The starting design is a 123-residue nanobody that sits against helices and adjoining loops of the double-stranded RNA-binding (DRBM) domain of Roseburia hominis ribonuclease 3.

Target: DSIGQLEILARRGYFSIPQYDFKETHDEDGNPVWNCKCSIKEKDTVTNGRSSSKKDAKKQAAYDMLTFVLE

Starting design: EVQLVESGGGVVQPGGSLRLSCAASGFPLIIYTAYWYRQAAGIERELIASIVFSGRTKYVDSVKGRFTISRDNSENTMYLQMNSLRAEDTGLYYCTARLRLLGVPPSDDNEYWGQGTLVTVSS

The two are predicted to dock like this:
Amino acid sequence: DSIGQLEILARRGYFSIPQYDFKETHDEDGNPVWNCKCSIKEKDTVTNGRSSSKKDAKKQAAYDMLTFVLE
Amino acid sequence: EVQLVESGGGVVQPGGSLRLSCAASGFPLIIYTAYWYRQAAGIERELIASIVFSGRTKYVDSVKGRFTISRDNSENTMYLQMNSLRAEDTGLYYCTARLRLLGVPPSDDNEYWGQGTLVTVSS
């Protein structure tokens, strides 16, 4: 998965361990929505994931960060 | 142990089709940019197709519309579907994978090559 793949690349020394910051918001019906920011110390780009699930928000942010560092 | 293994080559008539496979082991192929090259006798090795992490593909003009690169992440394998084959497509086909990271210089440690699979297009 993208979270593990970023961590493996970081542990190989290509960049710092990714940091994940979460914020809970709510949709129009009052249901929780998780936002996750993924950042890497050496990179200017911060990616974001958004989901009803904390884990899925993290996965989305990690996938977008992987796309950034691999392209 | 890291390995790329091509398969699916063979003899086919002009206008025919073949599907090549490139099975990776020991590393997750999806995070590498994957490429197909070919080499005919007396000619320099030619890059013909590539696929990046996001799934975007590129092709050399001589194969556009006839060849399709793809991958199956659950099988850790990429493919080259070759249609409308011509005599000029005859050659040894290699798959390669390179880990391309923004801001990281190229390294031989980040590049893997298969041994090749032979494609012969003859009447």

All structures and binding effects here are a prediction model's estimates, presumably reasonable but never measured. Numbering is sequential along each chain and follows no antibody scheme.

In CDR1, Ile31 rests against target Gln5 and Leu70. In CDR2, Phe53 covers target Tyr63, Leu66, Thr67 and Leu70, while Val52 and Ser54 meet target Glu71. CDR3 gathers Leu99, Leu101, Val104 and Asn110 around target Tyr14, and Leu102 pairs its backbone with that of target Val69.

The first mutant is Asp108→Arg + Asn110→Glu. Asp108 has no stable contact, and Asn110 hydrogen-bonds to target Tyr14. The predicted effect on binding is positive, and both changes are carried forward. Glu110 keeps the hydrogen bond and adds a salt bridge to target Arg12, while Arg108 lies against Tyr14 and bonds to the backbone of target Gly13. The new charge pair plausibly contributes.

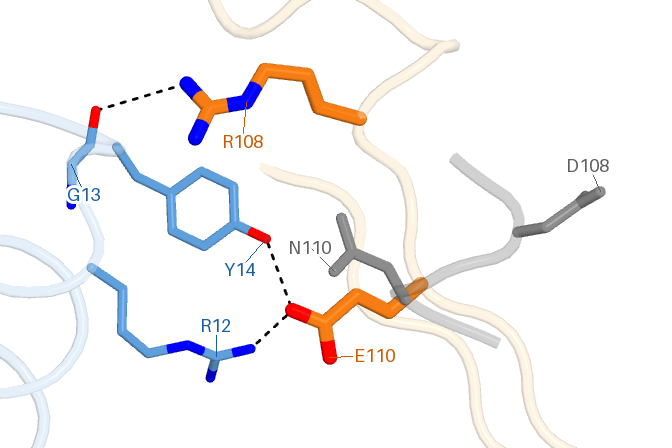
Asp108→Arg + Asn110→Glu, with old side chains in gray, new ones in orange, and target Arg12, Gly13 and Tyr14 in blue. Only one of the repeated predictions is pictured each time, with dashes for its possible hydrogen bonds; a bond that most other predictions lack is treated as absent in the text.

Glu110→Asn reverts the residue that engages target Arg12 and Tyr14. The computed result is a loss relative to the best design so far. Asn110 still bonds to Tyr14, but the salt bridge and Arg108's contacts disappear. Glutamate therefore matters in its own right, perhaps also by steadying the loop.

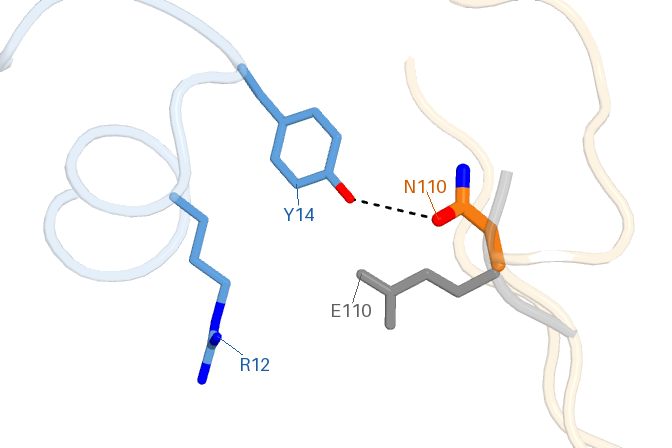
Glu110→Asn beside target Arg12 and Tyr14.

Phe53→Thr + Val104→Ile changes the ring covering target Tyr63, Leu66, Thr67 and Leu70, and a valine touching target Tyr14. In this binder, the pair is predicted to impair binding. Ile104 still meets Tyr14, but Thr53 retains only Leu70, and Arg108 loses its contacts. Uncovering the helical patch is the likelier cause, though neither change is tested alone.

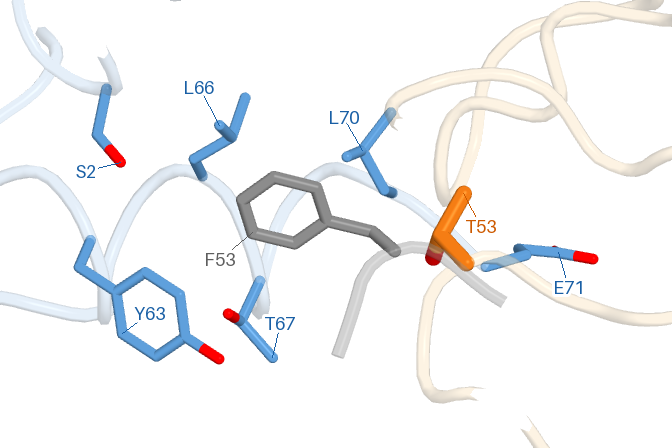
Phe53→Thr with target Tyr63, Leu66, Thr67 and Leu70.

In Ile30→Leu + Leu102→Gly + Arg108→Tyr, the old residues respectively graze target Gln5, engage target Lys43, Phe68 and Val69, and contact target Gly13 and Tyr14. Modelled binding appears greatly diminished, and the nanobody cannot be placed reliably. Losing the side chain at 102 may contribute.

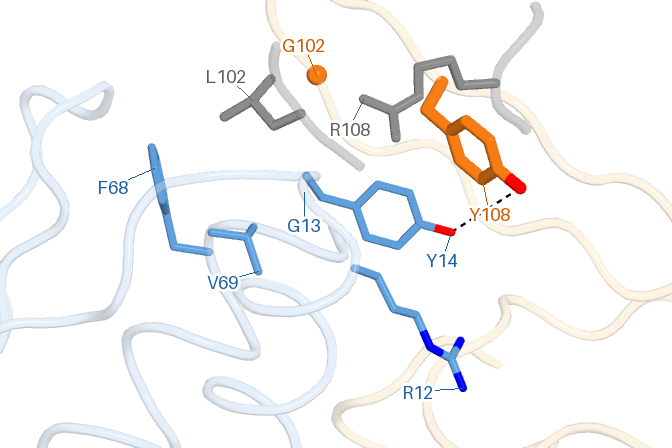
Leu102→Gly + Arg108→Tyr with target Arg12, Gly13, Tyr14, Phe68 and Val69.

Glu110→Asp shortens the acid that reaches target Arg12 and Tyr14. It is predicted to be unfavorable for binding. Asp110 holds Tyr14 but forms no salt bridge, and Arg108 disengages. Negative charge apparently needs glutamate's reach to be useful here.

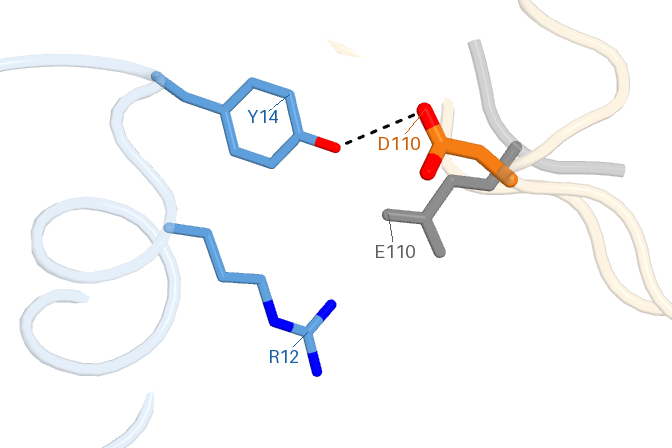
Glu110→Asp beside target Arg12 and Tyr14.

Leu101→Phe enlarges a residue nestled among target Leu9, Tyr14, Val69 and Leu70. The prediction is weaker binding than in the best design so far. Phe101 keeps those neighbors and adds target Phe15, so the contacts do not explain the loss. The ring may be too bulky.

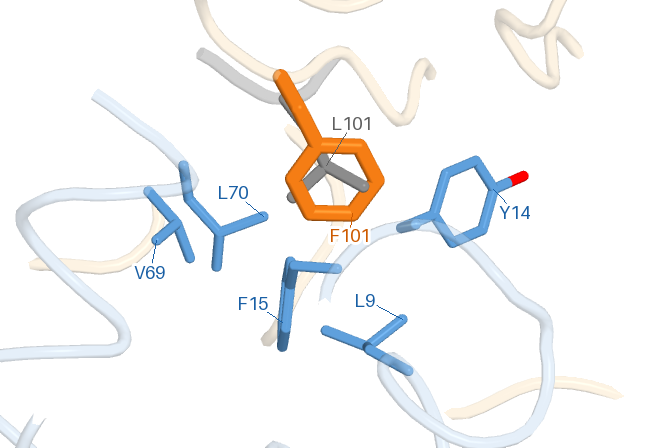
Leu101→Phe among target Leu9, Tyr14, Phe15, Val69 and Leu70.

Arg100→Asp reverses the charge of a CDR3 residue that only brushes target Val69 and Leu70. The predicted effect on binding is strongly negative, with no dependable docking. Such light contacts cannot account for this. An acid might repel nearby target Glu71 or alter the loop's shape.

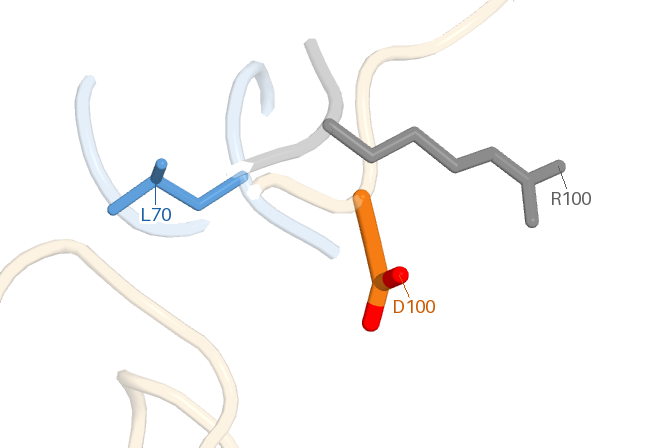
Arg100→Asp, laid onto the earlier design's pose, near target Leu70.

Ile31→Met + Leu99→Ile + Glu110→Asp alters Ile31's contact with target Gln5, Leu9 and Leu70, Leu99's with target Tyr14, and Glu110's with target Arg12 and Tyr14. The result is a large predicted loss of binding, and the complex is too uncertain to read. Asp110 is already unfavorable alone, and the other changes may add to its cost.

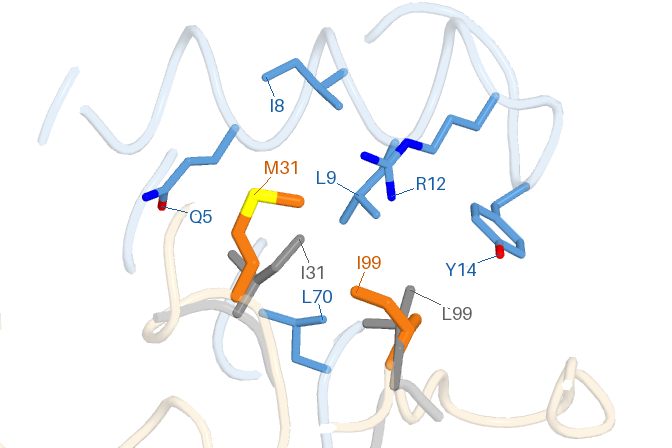
Ile31→Met + Leu99→Ile with target Gln5, Ile8, Leu9, Arg12, Tyr14 and Leu70.

Leu102→Arg replaces a residue that lies on target Phe68 and Val69 and bonds through its backbone to target Lys43 and Val69. Once introduced, it improves predicted binding and is carried forward. Arg102 preserves these contacts and adds hydrogen bonds to the backbone of target Phe68 and Glu71. Its long hydrocarbon stem probably stands in for leucine while its tip reaches exposed oxygens at the helix end.

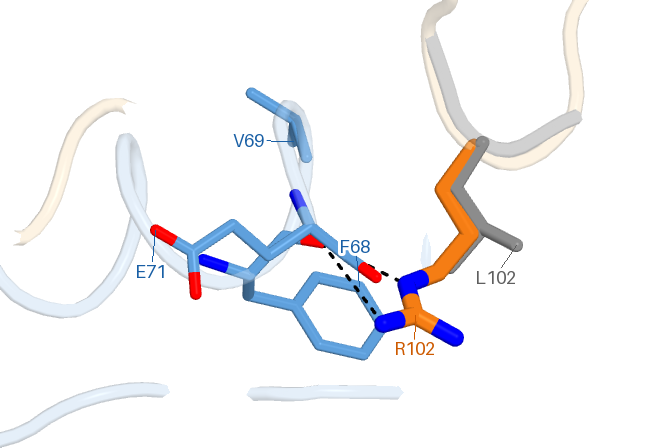
Leu102→Arg beside target Phe68, Val69 and Glu71.

Next comes Pro28→Ala + Ser54→Pro + Leu101→Trp. Pro28 in CDR1 skims target Gln5, Ser54 bonds to target Glu71 through both backbone and side chain, and Leu101 sits among target Leu9, Tyr14, Val69 and Leu70. With these changes, modelled binding appears sharply reduced, and no trustworthy arrangement emerges. Proline lacks serine's hydrogen-bond donors and tryptophan may crowd the site, so either could be responsible.

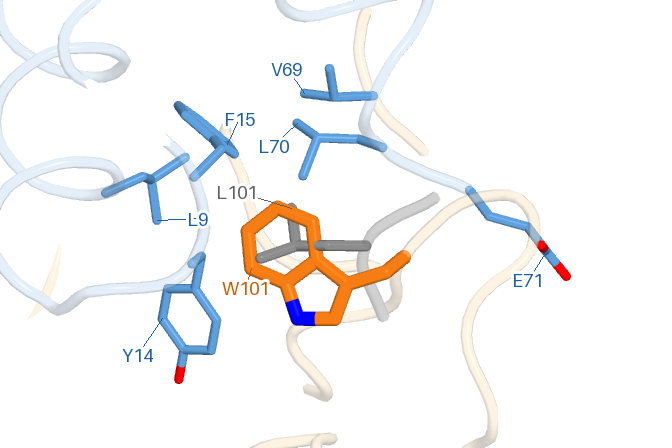
Leu101→Trp among target Leu9, Tyr14, Phe15, Val69, Leu70 and Glu71.

Ile31→Val + Phe53→Tyr + Arg100→His changes the contact with target Gln5, Leu9 and Leu70, the ring on the helical patch, and the light touch on target Val69 and Leu70. The combination is about neutral for predicted binding and is not kept. Val31 loses Leu9, while Tyr53 and His100 keep their predecessors' contacts. Barring offsetting effects, another aromatic fits at 53, and 100 need not be arginine.

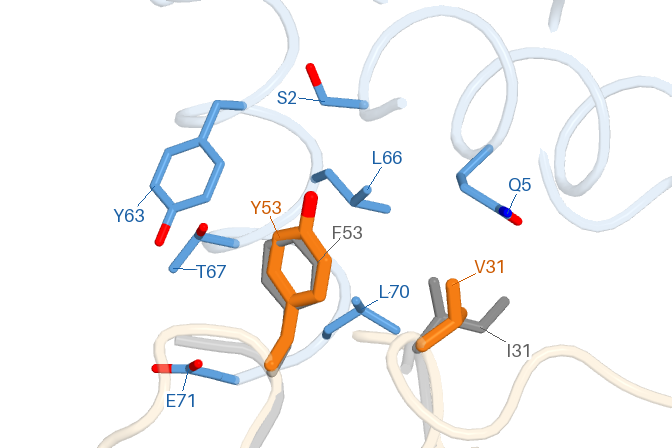
Ile31→Val + Phe53→Tyr with target Gln5, Tyr63, Leu66, Thr67 and Leu70.

Ile30→Asn + Ser54→Asn + Arg108→Trp replaces residues that respectively graze target Gln5, bond to target Glu71, and meet target Gly13 and Tyr14. Binding is predicted to be much weaker than in the best design so far. Without a reliable model of the complex, the loss cannot be traced to any one change.

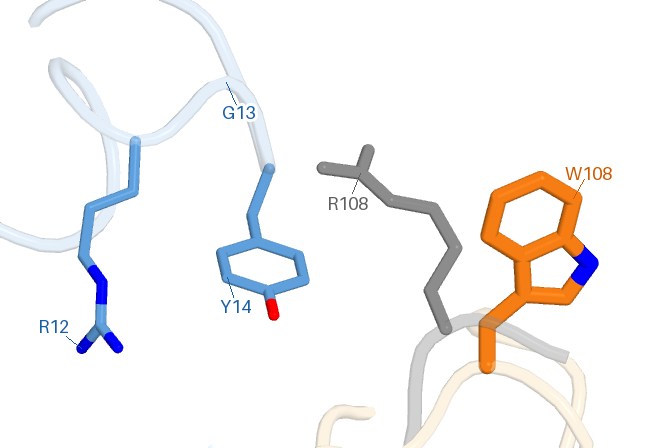
Arg108→Trp beside target Arg12, Gly13 and Tyr14.

Leu101→Glu puts an acid where leucine meets target Leu9, Tyr14, Val69 and Leu70. The computed effect on binding is negative. Glu101 trades those contacts for a salt bridge to target Lys43, while Arg102 loses its bond to that lysine and Val104 leaves Tyr14. The charge pair seemingly cannot repay the lost hydrophobic contact.

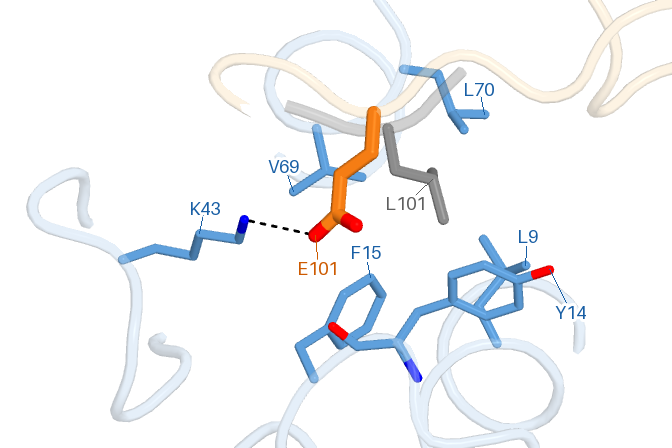
Leu101→Glu with target Leu9, Tyr14, Phe15, Lys43, Val69 and Leu70.

Arg56→Leu + Leu99→Ile changes a CDR2 residue salt-bridged to target Glu71 and a leucine touching target Tyr14. The result is a large loss in predicted binding. Leu56 makes no lasting contact, and Ile99 shifts to target Leu70. Leu101 loses Leu70, and Ser54 loses its backbone bond to Glu71. Both a looser hold on Glu71 and rearranged CDR3 packing could contribute.

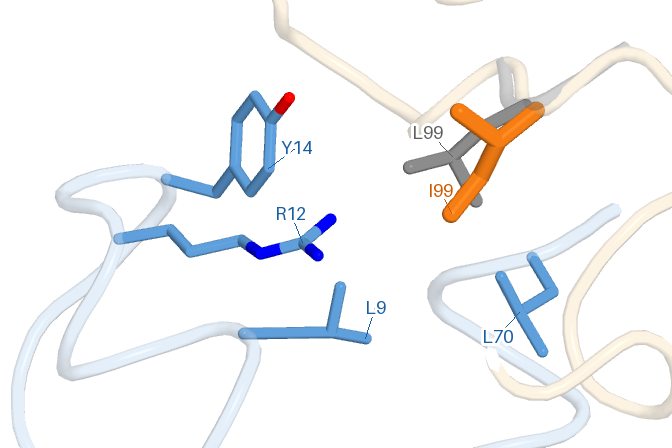
Leu99→Ile among target Leu9, Arg12, Tyr14 and Leu70.

Arg102→Gly removes the side chain engaging target Phe68, Val69 and Glu71. In this binder, it severely impairs predicted binding. The backbone bonds to target Lys43 and Val69 survive, but the side-chain contacts vanish and Leu101 loses target Leu9. Backbone pairing alone seems insufficient, and glycine may also loosen the loop.

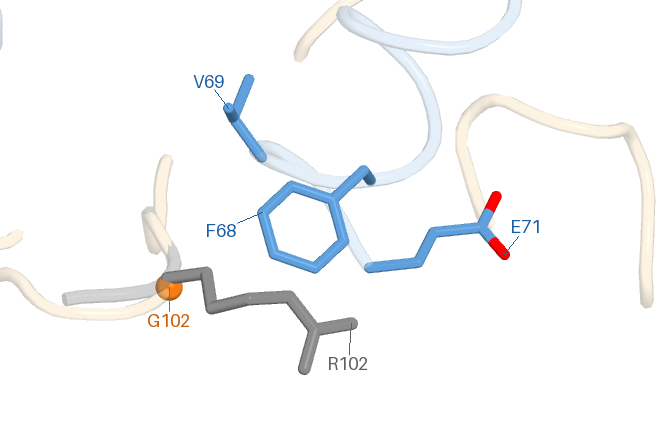
Arg102→Gly beside target Phe68, Val69 and Glu71.

Ile31→Leu + Leu101→Val + Arg108→Lys keeps each residue's chemical class. On the target, Ile31 touches Gln5, Leu9 and Leu70, Leu101 touches Leu9, Tyr14, Val69 and Leu70, and Arg108 meets Gly13 and Tyr14. Modelled binding appears enhanced, and all three changes are carried forward. Leu31 keeps Gln5 and Leu9, Val101 lies against target Tyr14 and Phe15, and Lys108 bonds through its backbone to Tyr14. Binder Tyr32 gains a hydrogen bond to target Arg12, and Leu99 regains Leu9. The benefit may come from this shared repacking, with no single change isolated.

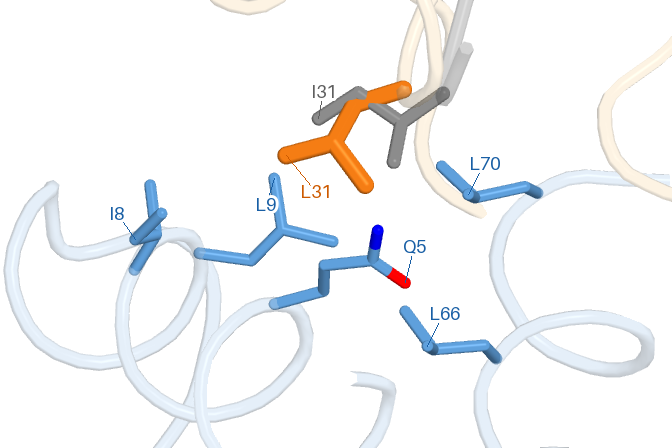
Ile31→Leu among target Gln5, Ile8, Leu9, Leu66 and Leu70.

Ser54→Lys + Leu99→Phe + Arg102→Ser replaces the residues contacting, in turn, target Glu71, target Leu9 and Tyr14, and target Lys43, Phe68 and Val69. The combination is strongly unfavorable for predicted binding and yields no credible placement. A short residue at 102 may cost what glycine does, though the larger residues at 54 and 99 could also interfere.

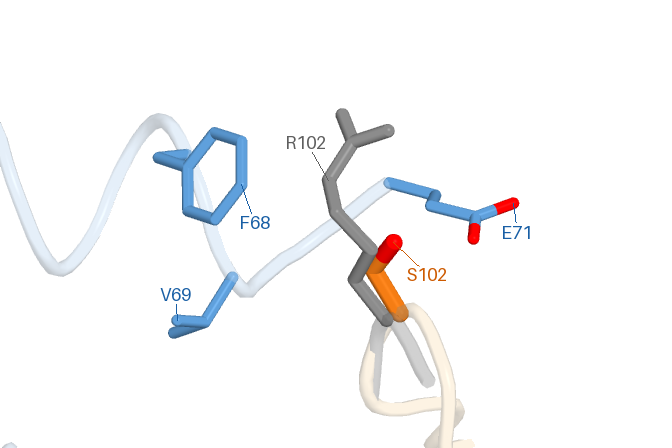
Arg102→Ser beside target Phe68, Val69 and Glu71.

The best design overall carries Ile31→Leu + Leu101→Val + Leu102→Arg + Asp108→Lys + Asn110→Glu. It is predicted to bind far better than the start, and its interface is modelled with confidence.

Final design: EVQLVESGGGVVQPGGSLRLSCAASGFPLILYTAYWYRQAAGIERELIASIVFSGRTKYVDSVKGRFTISRDNSENTMYLQMNSLRAEDTGLYYCTARLRVRGVPPSKDEEYWGQGTLVTVSS

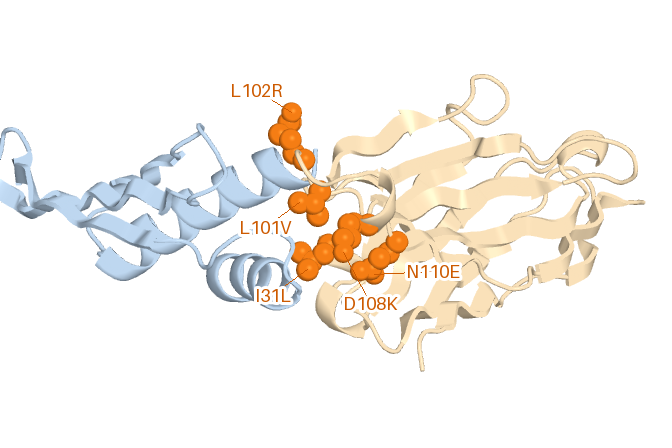
The whole final complex, with the target in pale blue, the binder in pale orange, and side chains that differ from the start as orange spheres.

Against this target, the predictions favor a binder that surrounds target Tyr14 with moderately sized aliphatic residues and grips the end of the helix bearing target Phe68 and Val69. The clearest preferences are glutamate at binder position 110, long enough to reach target Arg12, and arginine at 102, which combines nonpolar contact with hydrogen bonding. Position 101 suits leucine or, alongside Leu31 and Lys108, valine. Combined changes suggest, less firmly, keeping an aromatic at 53 over the helical patch, leucine at 99, and Ser54 and Arg56 facing target Glu71.

The predictions disfavor an acid at 100 or 101, a large ring at 101, glycine at 102, and the shorter aspartate or asparagine at 110. They also caution against judging a change by an added contact or salt bridge without checking what it displaces.